# Reading the interface between a nanobody and a polysaccharide deacetylase

The starting design is a nanobody (VHH) set against a polysaccharide deacetylase family protein from Bacteroidota.

Target sequence: MYLVRTPAPVSWLYPKLLWHGDRDRKVVYLTFDDGPVPEATPWVLDRLASHGAQATFFCVGSNADAYPELVERIRAEGHGIGGHTWDHRNGRKEQDRAYFRSVISCQNALATHLFRPPYGRLNRHQMHLLSRRYCIVMWDVLSGDFDARCSPDRCARNVLFHARNGSIVVFHDSVKAWPRLREALPRVLTDLQEQGYSFEALPGSTTDLPDSFQASMPPTRS

Starting nanobody: QVQLQESGGGLVQAGGSLRLSCAASGRTSSILIMGWFRQAPGKEREFVATISWSDGITYYTDSVKGRFTISRDNAKNTVYLQMNSLKPDDTAVYYCAAYAYVDGDDDSKGITGYWGQGTQVTVSS

Co-folded model of the target and the binder:
Amino acid sequence: MYLVRTPAPVSWLYPKLLWHGDRDRKVVYLTFDDGPVPEATPWVLDRLASHGAQATFFCVGSNADAYPELVERIRAEGHGIGGHTWDHRNGRKEQDRAYFRSVISCQNALATHLFRPPYGRLNRHQMHLLSRRYCIVMWDVLSGDFDARCSPDRCARNVLFHARNGSIVVFHDSVKAWPRLREALPRVLTDLQEQGYSFEALPGSTTDLPDSFQASMPPTRS
Amino acid sequence: QVQLQESGGGLVQAGGSLRLSCAASGRTSSILIMGWFRQAPGKEREFVATISWSDGITYYTDSVKGRFTISRDNAKNTVYLQMNSLKPDDTAVYYCAAYAYVDGDDDSKGITGYWGQGTQVTVSS
Repeated sequence: MYLVRTPAPVSWLYPKLLWHGDRDRKVVYLTFDDGPVPEATPWVLDRLASHGAQATFFCVGSNADAYPELVERIRAEGHGIGGHTWDHRNGRKEQDRAYFRSVISCQNALATHLFRPPYGRLNRHQMHLLSRRYCIVMWDVLSGDFDARCSPDRCARNVLFHARNGSIVVFHDSVKAWPRLREALPRVLTDLQEQGYSFEALPGSTTDLPDSFQASMPPTRS
Repeated sequence: QVQLQESGGGLVQAGGSLRLSCAASGRTSSILIMGWFRQAPGKEREFVATISWSDGITYYTDSVKGRFTISRDNAKNTVYLQMNSLKPDDTAVYYCAAYAYVDGDDDSKGITGYWGQGTQVTVSS
């Protein structure tokens, strides 16, 4: 069973991957994988707008190609865009050449340096090569909205109990996640905002993130 | 599923050394990191040391830095903790841990953790 919160040692030993933002800023980075799709994506955009919130969408290339007007709306409303391969490939199950073509096609079509691997899975070779060209975005908190065994209340609680300053939070603007997403997201937005959090898009539709963005590792002292 | 088996704990005088081992078995190909945590009586479990499976990069908590060394043998799926200059404050149950990708055919994603049963280390003054 997956962990809701990413263990700190994983982030310490894989610093080339982006796990969270600045721990000194009261900001949560909501992220949405697998879209755009006609029902879920517009609905998410409406909920974000009603809270003055911005987020980052990791789009599947084939969906972006099918619904270019939704991609334009994501951009026009000030959200971040990242790629999620062209066809939602699992990097651990694919030949590297086919995987890289799927990644690069999606990244070029969306004109983004932000990338999140589907299922959060990469092999070591893919990780090393792709991290030289893209910001590979992982997460701090999984909502569990992809998991049919997870109630909508549990999805909201996963985020509300585990999110903290700088957390990158995973939701999915997908048909599969819709039953949980539609109930959990409004509660998460309202309650985190009441706790004083703001919601920002990840920086870096451009090249490199500032070194300080994830530099908030625990201090090492003798 | 990954199973962890620790060995090497025991009683030692202050200033002495011990070497802990942790052998991983099962579906070990998904392991990202392995490491050691410890729990002293009446205290919460605390991080000690960790090592990346891919590159061998290490990280240590401050109180053990310079005294403890974590290492790995990927061929044996085993990590070691060499503990030198032991102090009474190092007395604890030491737990091996592994964090790995969730590896299945369903749409599950994320990272999961595995724990050993623990091995007692006692440092007498």

Residues are numbered sequentially along each chain, not by an antibody scheme. All structures and changes in binding here come from a computer model that scores predicted interfaces, and none is measured.

The nanobody's I33 in CDR1 lies against target P9, V10, L13 and Y14, with framework F47 and CDR2 covering more of this hydrophobic stretch. CDR3 reaches across to target L3, Y119, R121 and F146. Each mutant is compared with the incumbent, the best design so far.

## Y59R and I111P

How do arginine in CDR2 and proline in CDR3 fare together? The mutant is far inferior by the score, and the model cannot place it reliably. The nanobody's Y59 rests on target W12, while its I111 shares a backbone hydrogen bond with target L3. Proline has no amide hydrogen to donate and might break that pairing, though arginine could also be responsible.

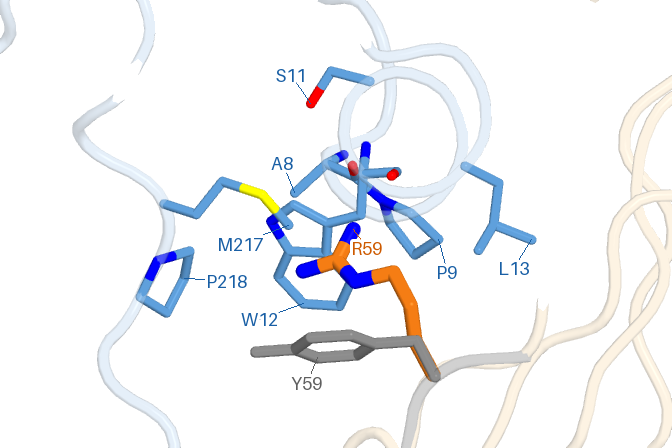
Y59R laid onto the earlier pose near target P9, W12 and L13, with the old side chain gray, the new one orange and target residues blue. In every panel, a dashed line is a polar contact in that particular model; some don't hold up in repeat predictions, and the text doesn't count them.

## I33L and G110E

What about leucine in CDR1 and glutamate in CDR3? This pair is also greatly inferior, with no dependable pose. The nanobody's G110 only grazes target Y2, Y119, W139 and L142, largely nonpolar surroundings that may lack room for a charged side chain. Leucine could also fit target P9, V10, L13 and Y14 less well than isoleucine does.

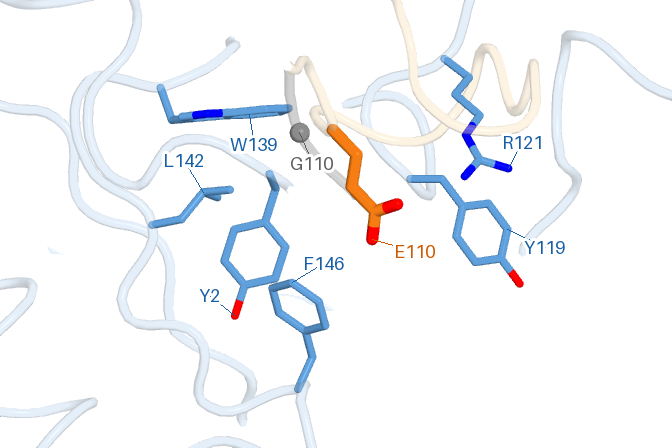
G110E laid onto the earlier pose among target Y2, Y119, W139 and L142.

## S54T

Does one more methyl group in CDR2 matter? The score is about level, so the incumbent stays. Serine lies against target R124. Threonine keeps that contact, reaches target Y14 and makes hydrogen bonds with both, showing that added contacts need not improve predicted binding.

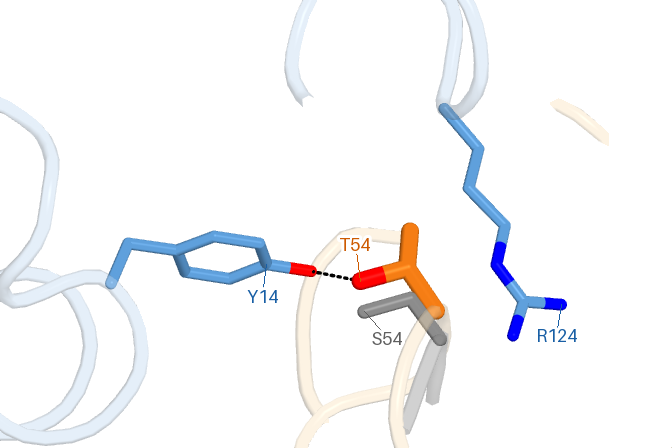
S54T beside target Y14 and R124.

## K109P

What happens when a CDR3 lysine becomes proline? The mutant is superior by the score and becomes the incumbent. Lysine forms a salt bridge with target D33, hydrogen-bonds to H172 and touches Y119, L142 and F146. Proline retains only Y119 and F146. The shorter contact list does not explain the gain, but proline may steady the loop or avoid the cost of burying a charge.

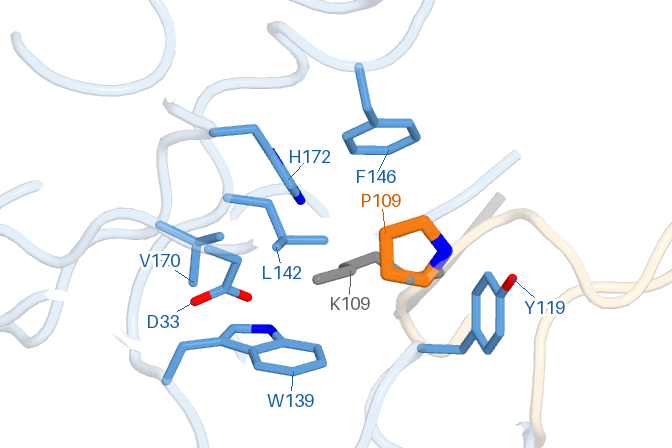
K109P near target D33, Y119, F146 and H172.

## D55W and I111V

How does tryptophan in CDR2 do alongside valine in CDR3? The combination is inferior to the K109P incumbent. The nanobody's D55 gives up a salt bridge with target R124, and tryptophan instead lies against Y14, R124 and M127. Valine preserves the backbone bond to target L3 and touches P7. The lost charge pair is a plausible cause, although neither replacement is tested alone.

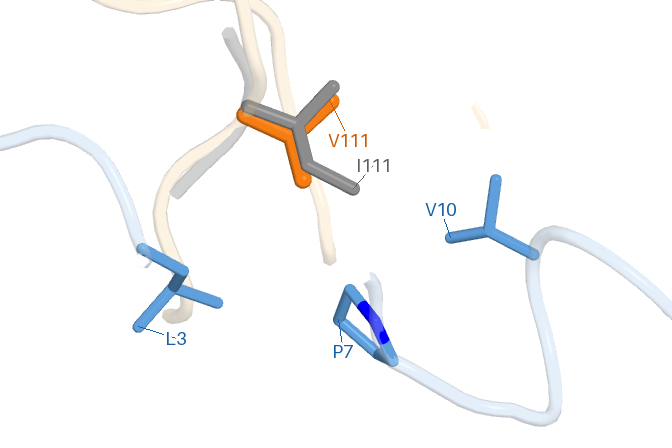
I111V beside target L3, P7 and V10.

## I111E

Can this CDR3 position carry a charge? By the score, glutamate is inferior by a wide margin, and no reliable complex emerges. Isoleucine's backbone pairs with target L3, holding its side chain near nonpolar P7 and V10. A carboxylate there would probably lose water without finding a compensating partner.

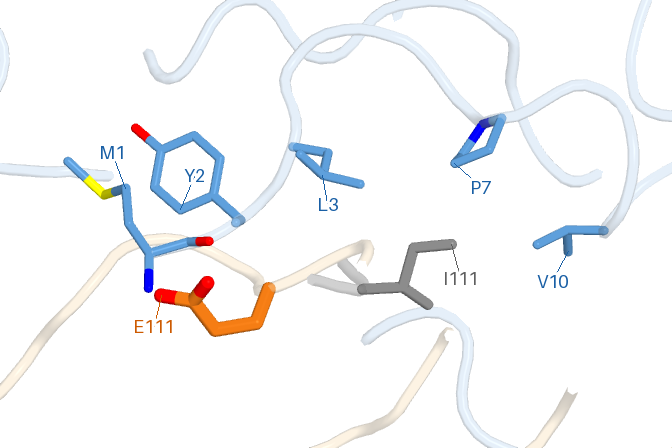
I111E laid onto the earlier pose near target L3, P7 and V10.

## I33V and T112V

What do valines in CDR1 and CDR3 change? The score hardly moves, and neither is kept. Valine at 33 touches the same target residues as isoleucine: P9, V10, L13 and Y14. At 112, it loses threonine's hydrogen bond to the backbone of target M1. Both changes appear tolerable, unless their effects cancel.

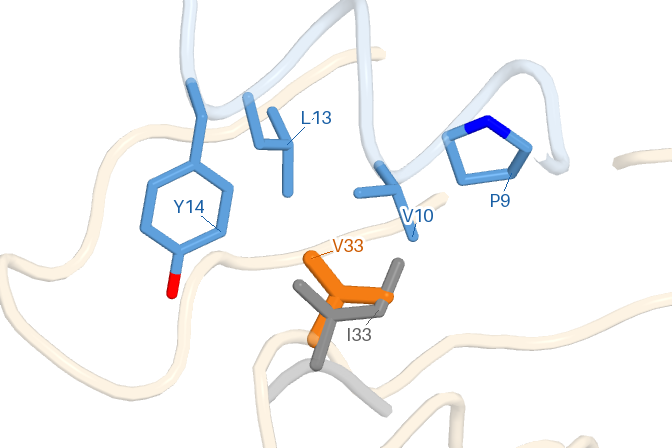
I33V against target P9, V10, L13 and Y14.

## S52V and P109Y

How do larger residues in CDR2 and CDR3 fare? The mutant is markedly inferior, and its placement is uncertain. The nanobody's S52 sits against target L13, and its P109 against Y119 and F146. Either replacement might crowd its site, and tyrosine also removes proline's restraint on the loop.

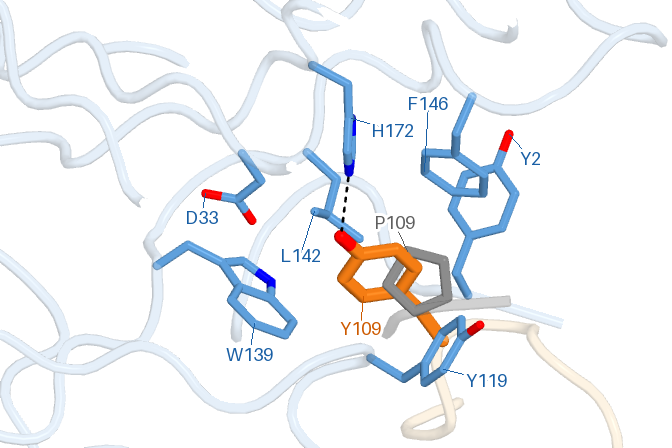
P109Y near target Y119, W139, L142 and F146.

## T58Y

Does an aromatic ring at this CDR2 position make a difference? The score puts mutant and incumbent about even, so threonine stays. It scarcely reaches target L13, whereas tyrosine touches and hydrogen-bonds to S222. That residue ends the target chain and may be too mobile to offer much.

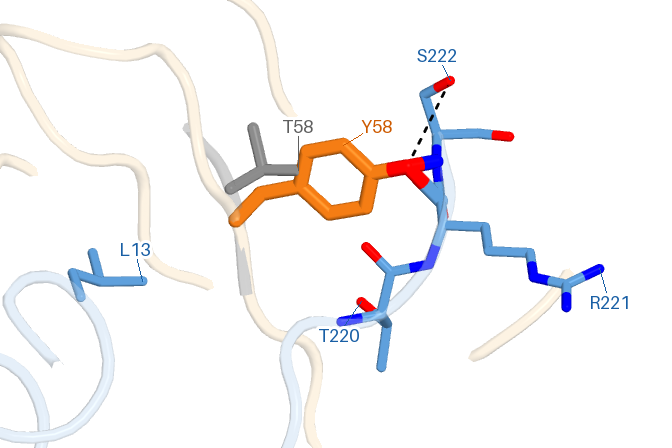
T58Y near target L13, R221 and S222.

## D107W and G113M

What follows from two bulky replacements in CDR3? The result is far inferior by the score. The nanobody's D107 lies against target Y119 and hydrogen-bonds to it, while tryptophan only brushes Y119, F146 and K176. Methionine, like the glycine before it, hardly meets target L3. The added bulk thus finds little to hold, and the nanobody's I33 loses target P9 as well.

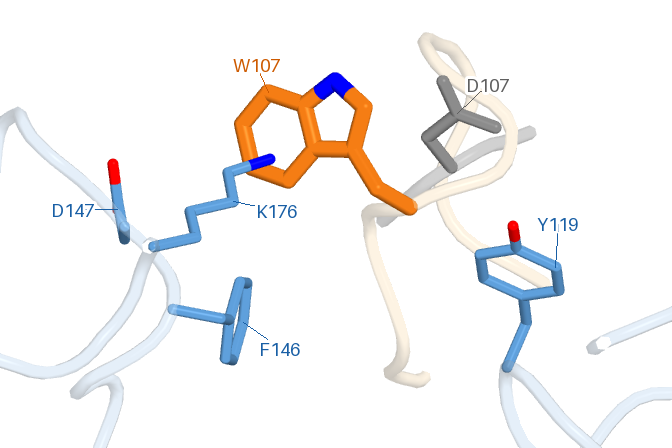
D107W near target Y119, F146 and K176.

## I111F

Does the position beside target L3 suit an aromatic ring? Phenylalanine is inferior to isoleucine by the score. It keeps the backbone bond and adds contacts with target T6, W19 and W139, so contacts alone do not account for the drop. Since both glutamate and phenylalanine lose ground here, shape probably matters as well as hydrophobicity.

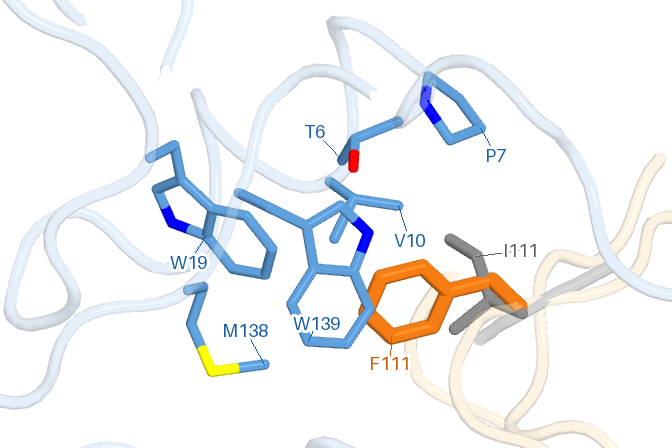
I111F among target T6, W19 and W139.

## L32E

What does an acidic residue do here in CDR1? The score rates this mutant inferior. Leucine lies against target Y14 and bonds to it through the backbone. Glutamate hydrogen-bonds to Y14 and gains a salt bridge with target R92, but gives up the packing. The nanobody's I33, S52 and Y101 also lose contacts with target P9, L13 and L122, respectively, suggesting that the wider fit shifts.

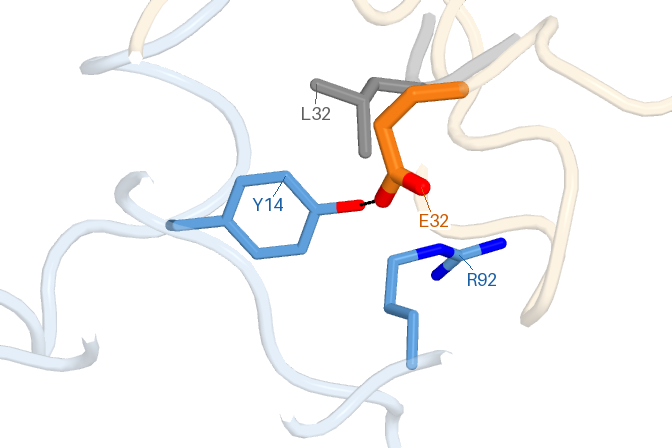
L32E beside target Y14 and R92.

## I33P and I57L

How does proline in CDR1 fare with leucine in CDR2? The pair is heavily inferior, and the model finds no trustworthy arrangement. The nanobody's I57 makes only glancing contact with target L13, whereas I33 is central to the hydrophobic patch. Proline is therefore the likelier cause, perhaps by reshaping the backbone, but the pairing leaves this unproven.

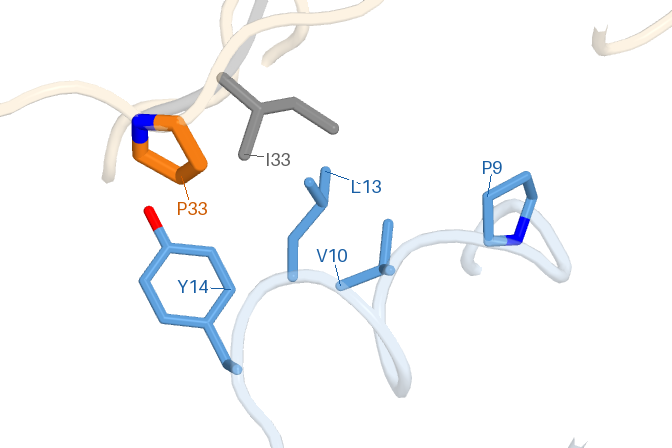
I33P near target P9, V10, L13 and Y14.

## I33Y

What about tyrosine alone at that CDR1 position? It is far inferior by the score. The ring touches target P9, V10 and L13 but loses Y14. The nanobody's F47 and T50 also lose target P9, and its Y99 loses V10, as though tyrosine props the surfaces apart. Only mutants with isoleucine or valine here hold up, suggesting a preference for a compact, beta-branched side chain.

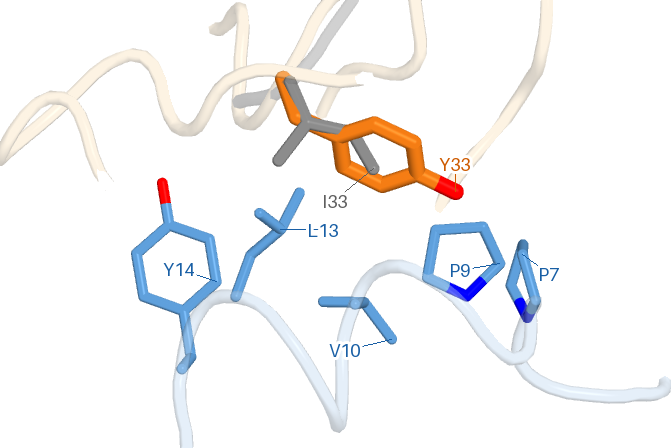
I33Y against target P9, V10, L13 and Y14.

## D55W and P109I

How does the CDR2 tryptophan do with isoleucine in CDR3? This mutant is inferior to the incumbent. Tryptophan again trades the salt bridge to target R124 for packing, now with Y14, R124 and H128. Isoleucine adds target W139 and L142 to proline's contacts but lacks its rigidity. Both D55W mutants fall behind, which casts suspicion on that replacement without isolating it.

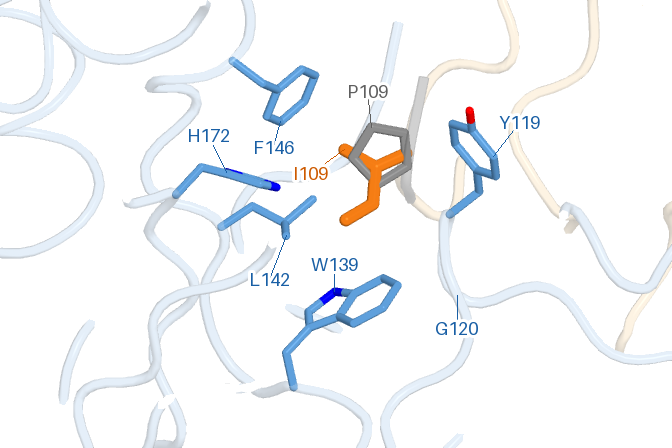
P109I among target Y119, W139, L142 and F146.

## S108F

Does phenylalanine at this CDR3 serine change the picture? The score is essentially unchanged, and serine remains. Both residues hydrogen-bond to target R121 through their backbone, and the ring adds contacts with target Y2, F146, D147 and R149. The backbone may matter more here than the side chain.

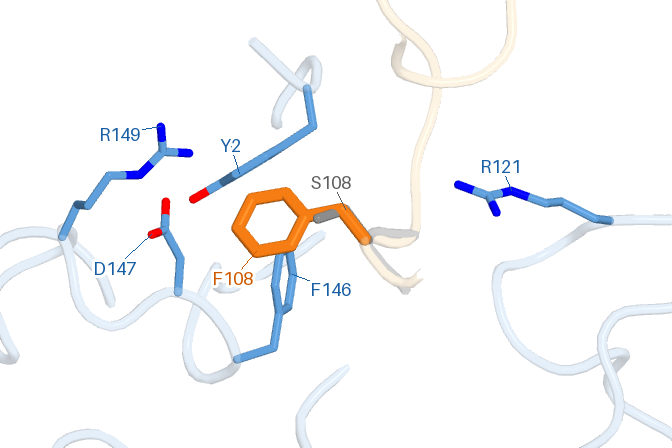
S108F near target Y2, R121, F146, D147 and R149.

## S54D and G104D

What do aspartates in CDR2 and CDR3 bring? The mutant is superior by the score and takes over as the incumbent, keeping K109P. Glycine 104 has no lasting target contact, but aspartate touches target K93 and forms a salt bridge with R121. Aspartate at 54 lies against target R124, as serine does. Both put negative charge near basic residues, and although the new salt bridge suggests a role for G104D, neither can be credited alone.

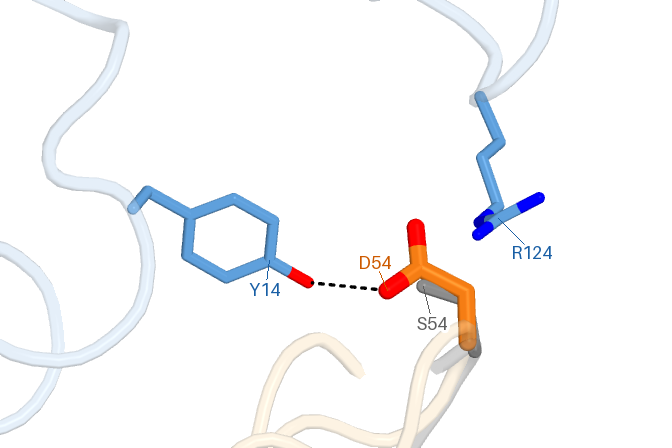
S54D beside target Y14 and R124.

## What this target wants from a binder

The best design carries S54D, G104D and K109P. It is superior to the start by the score, and its interface is predicted with confidence.

Final nanobody: QVQLQESGGGLVQAGGSLRLSCAASGRTSSILIMGWFRQAPGKEREFVATISWDDGITYYTDSVKGRFTISRDNAKNTVYLQMNSLKPDDTAVYYCAAYAYVDDDDDSPGITGYWGQGTQVTVSS

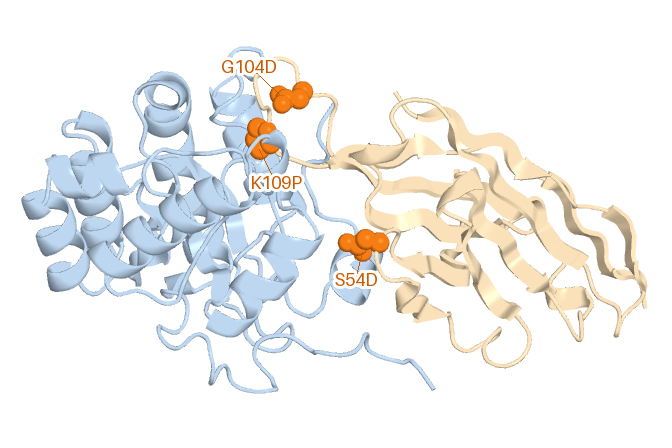
The whole final complex, with the target pale blue, the nanobody pale orange and side chains that differ from the start as orange spheres.

The predictions favor a close hydrophobic fit over target P9, V10, W12, L13 and Y14. That means isoleucine or perhaps valine at nanobody position 33 and leucine at 32, supported by aromatic F47, Y59 and Y99. In CDR3, they favor proline at 109 against target Y119 and F146, and isoleucine at 111 with its backbone paired to target L3.

The target's basic residues appear to suit aspartates, with nanobody D104 at R121, D107 at K93, and D54 and D55 near R124. The nanobody's V102 and S108 also hold R121 through their backbones.

The predictions disfavor aromatic bulk at nanobody positions 33 and 111, and glutamate at 32 or 111. Tryptophan at 55 or 107 and glutamate at 110 are suspect, though seen only in pairs. Larger side chains at 58 and 108 add contacts without improving expected binding, so fit and charge placement appear to count for more than the amount of surface touched.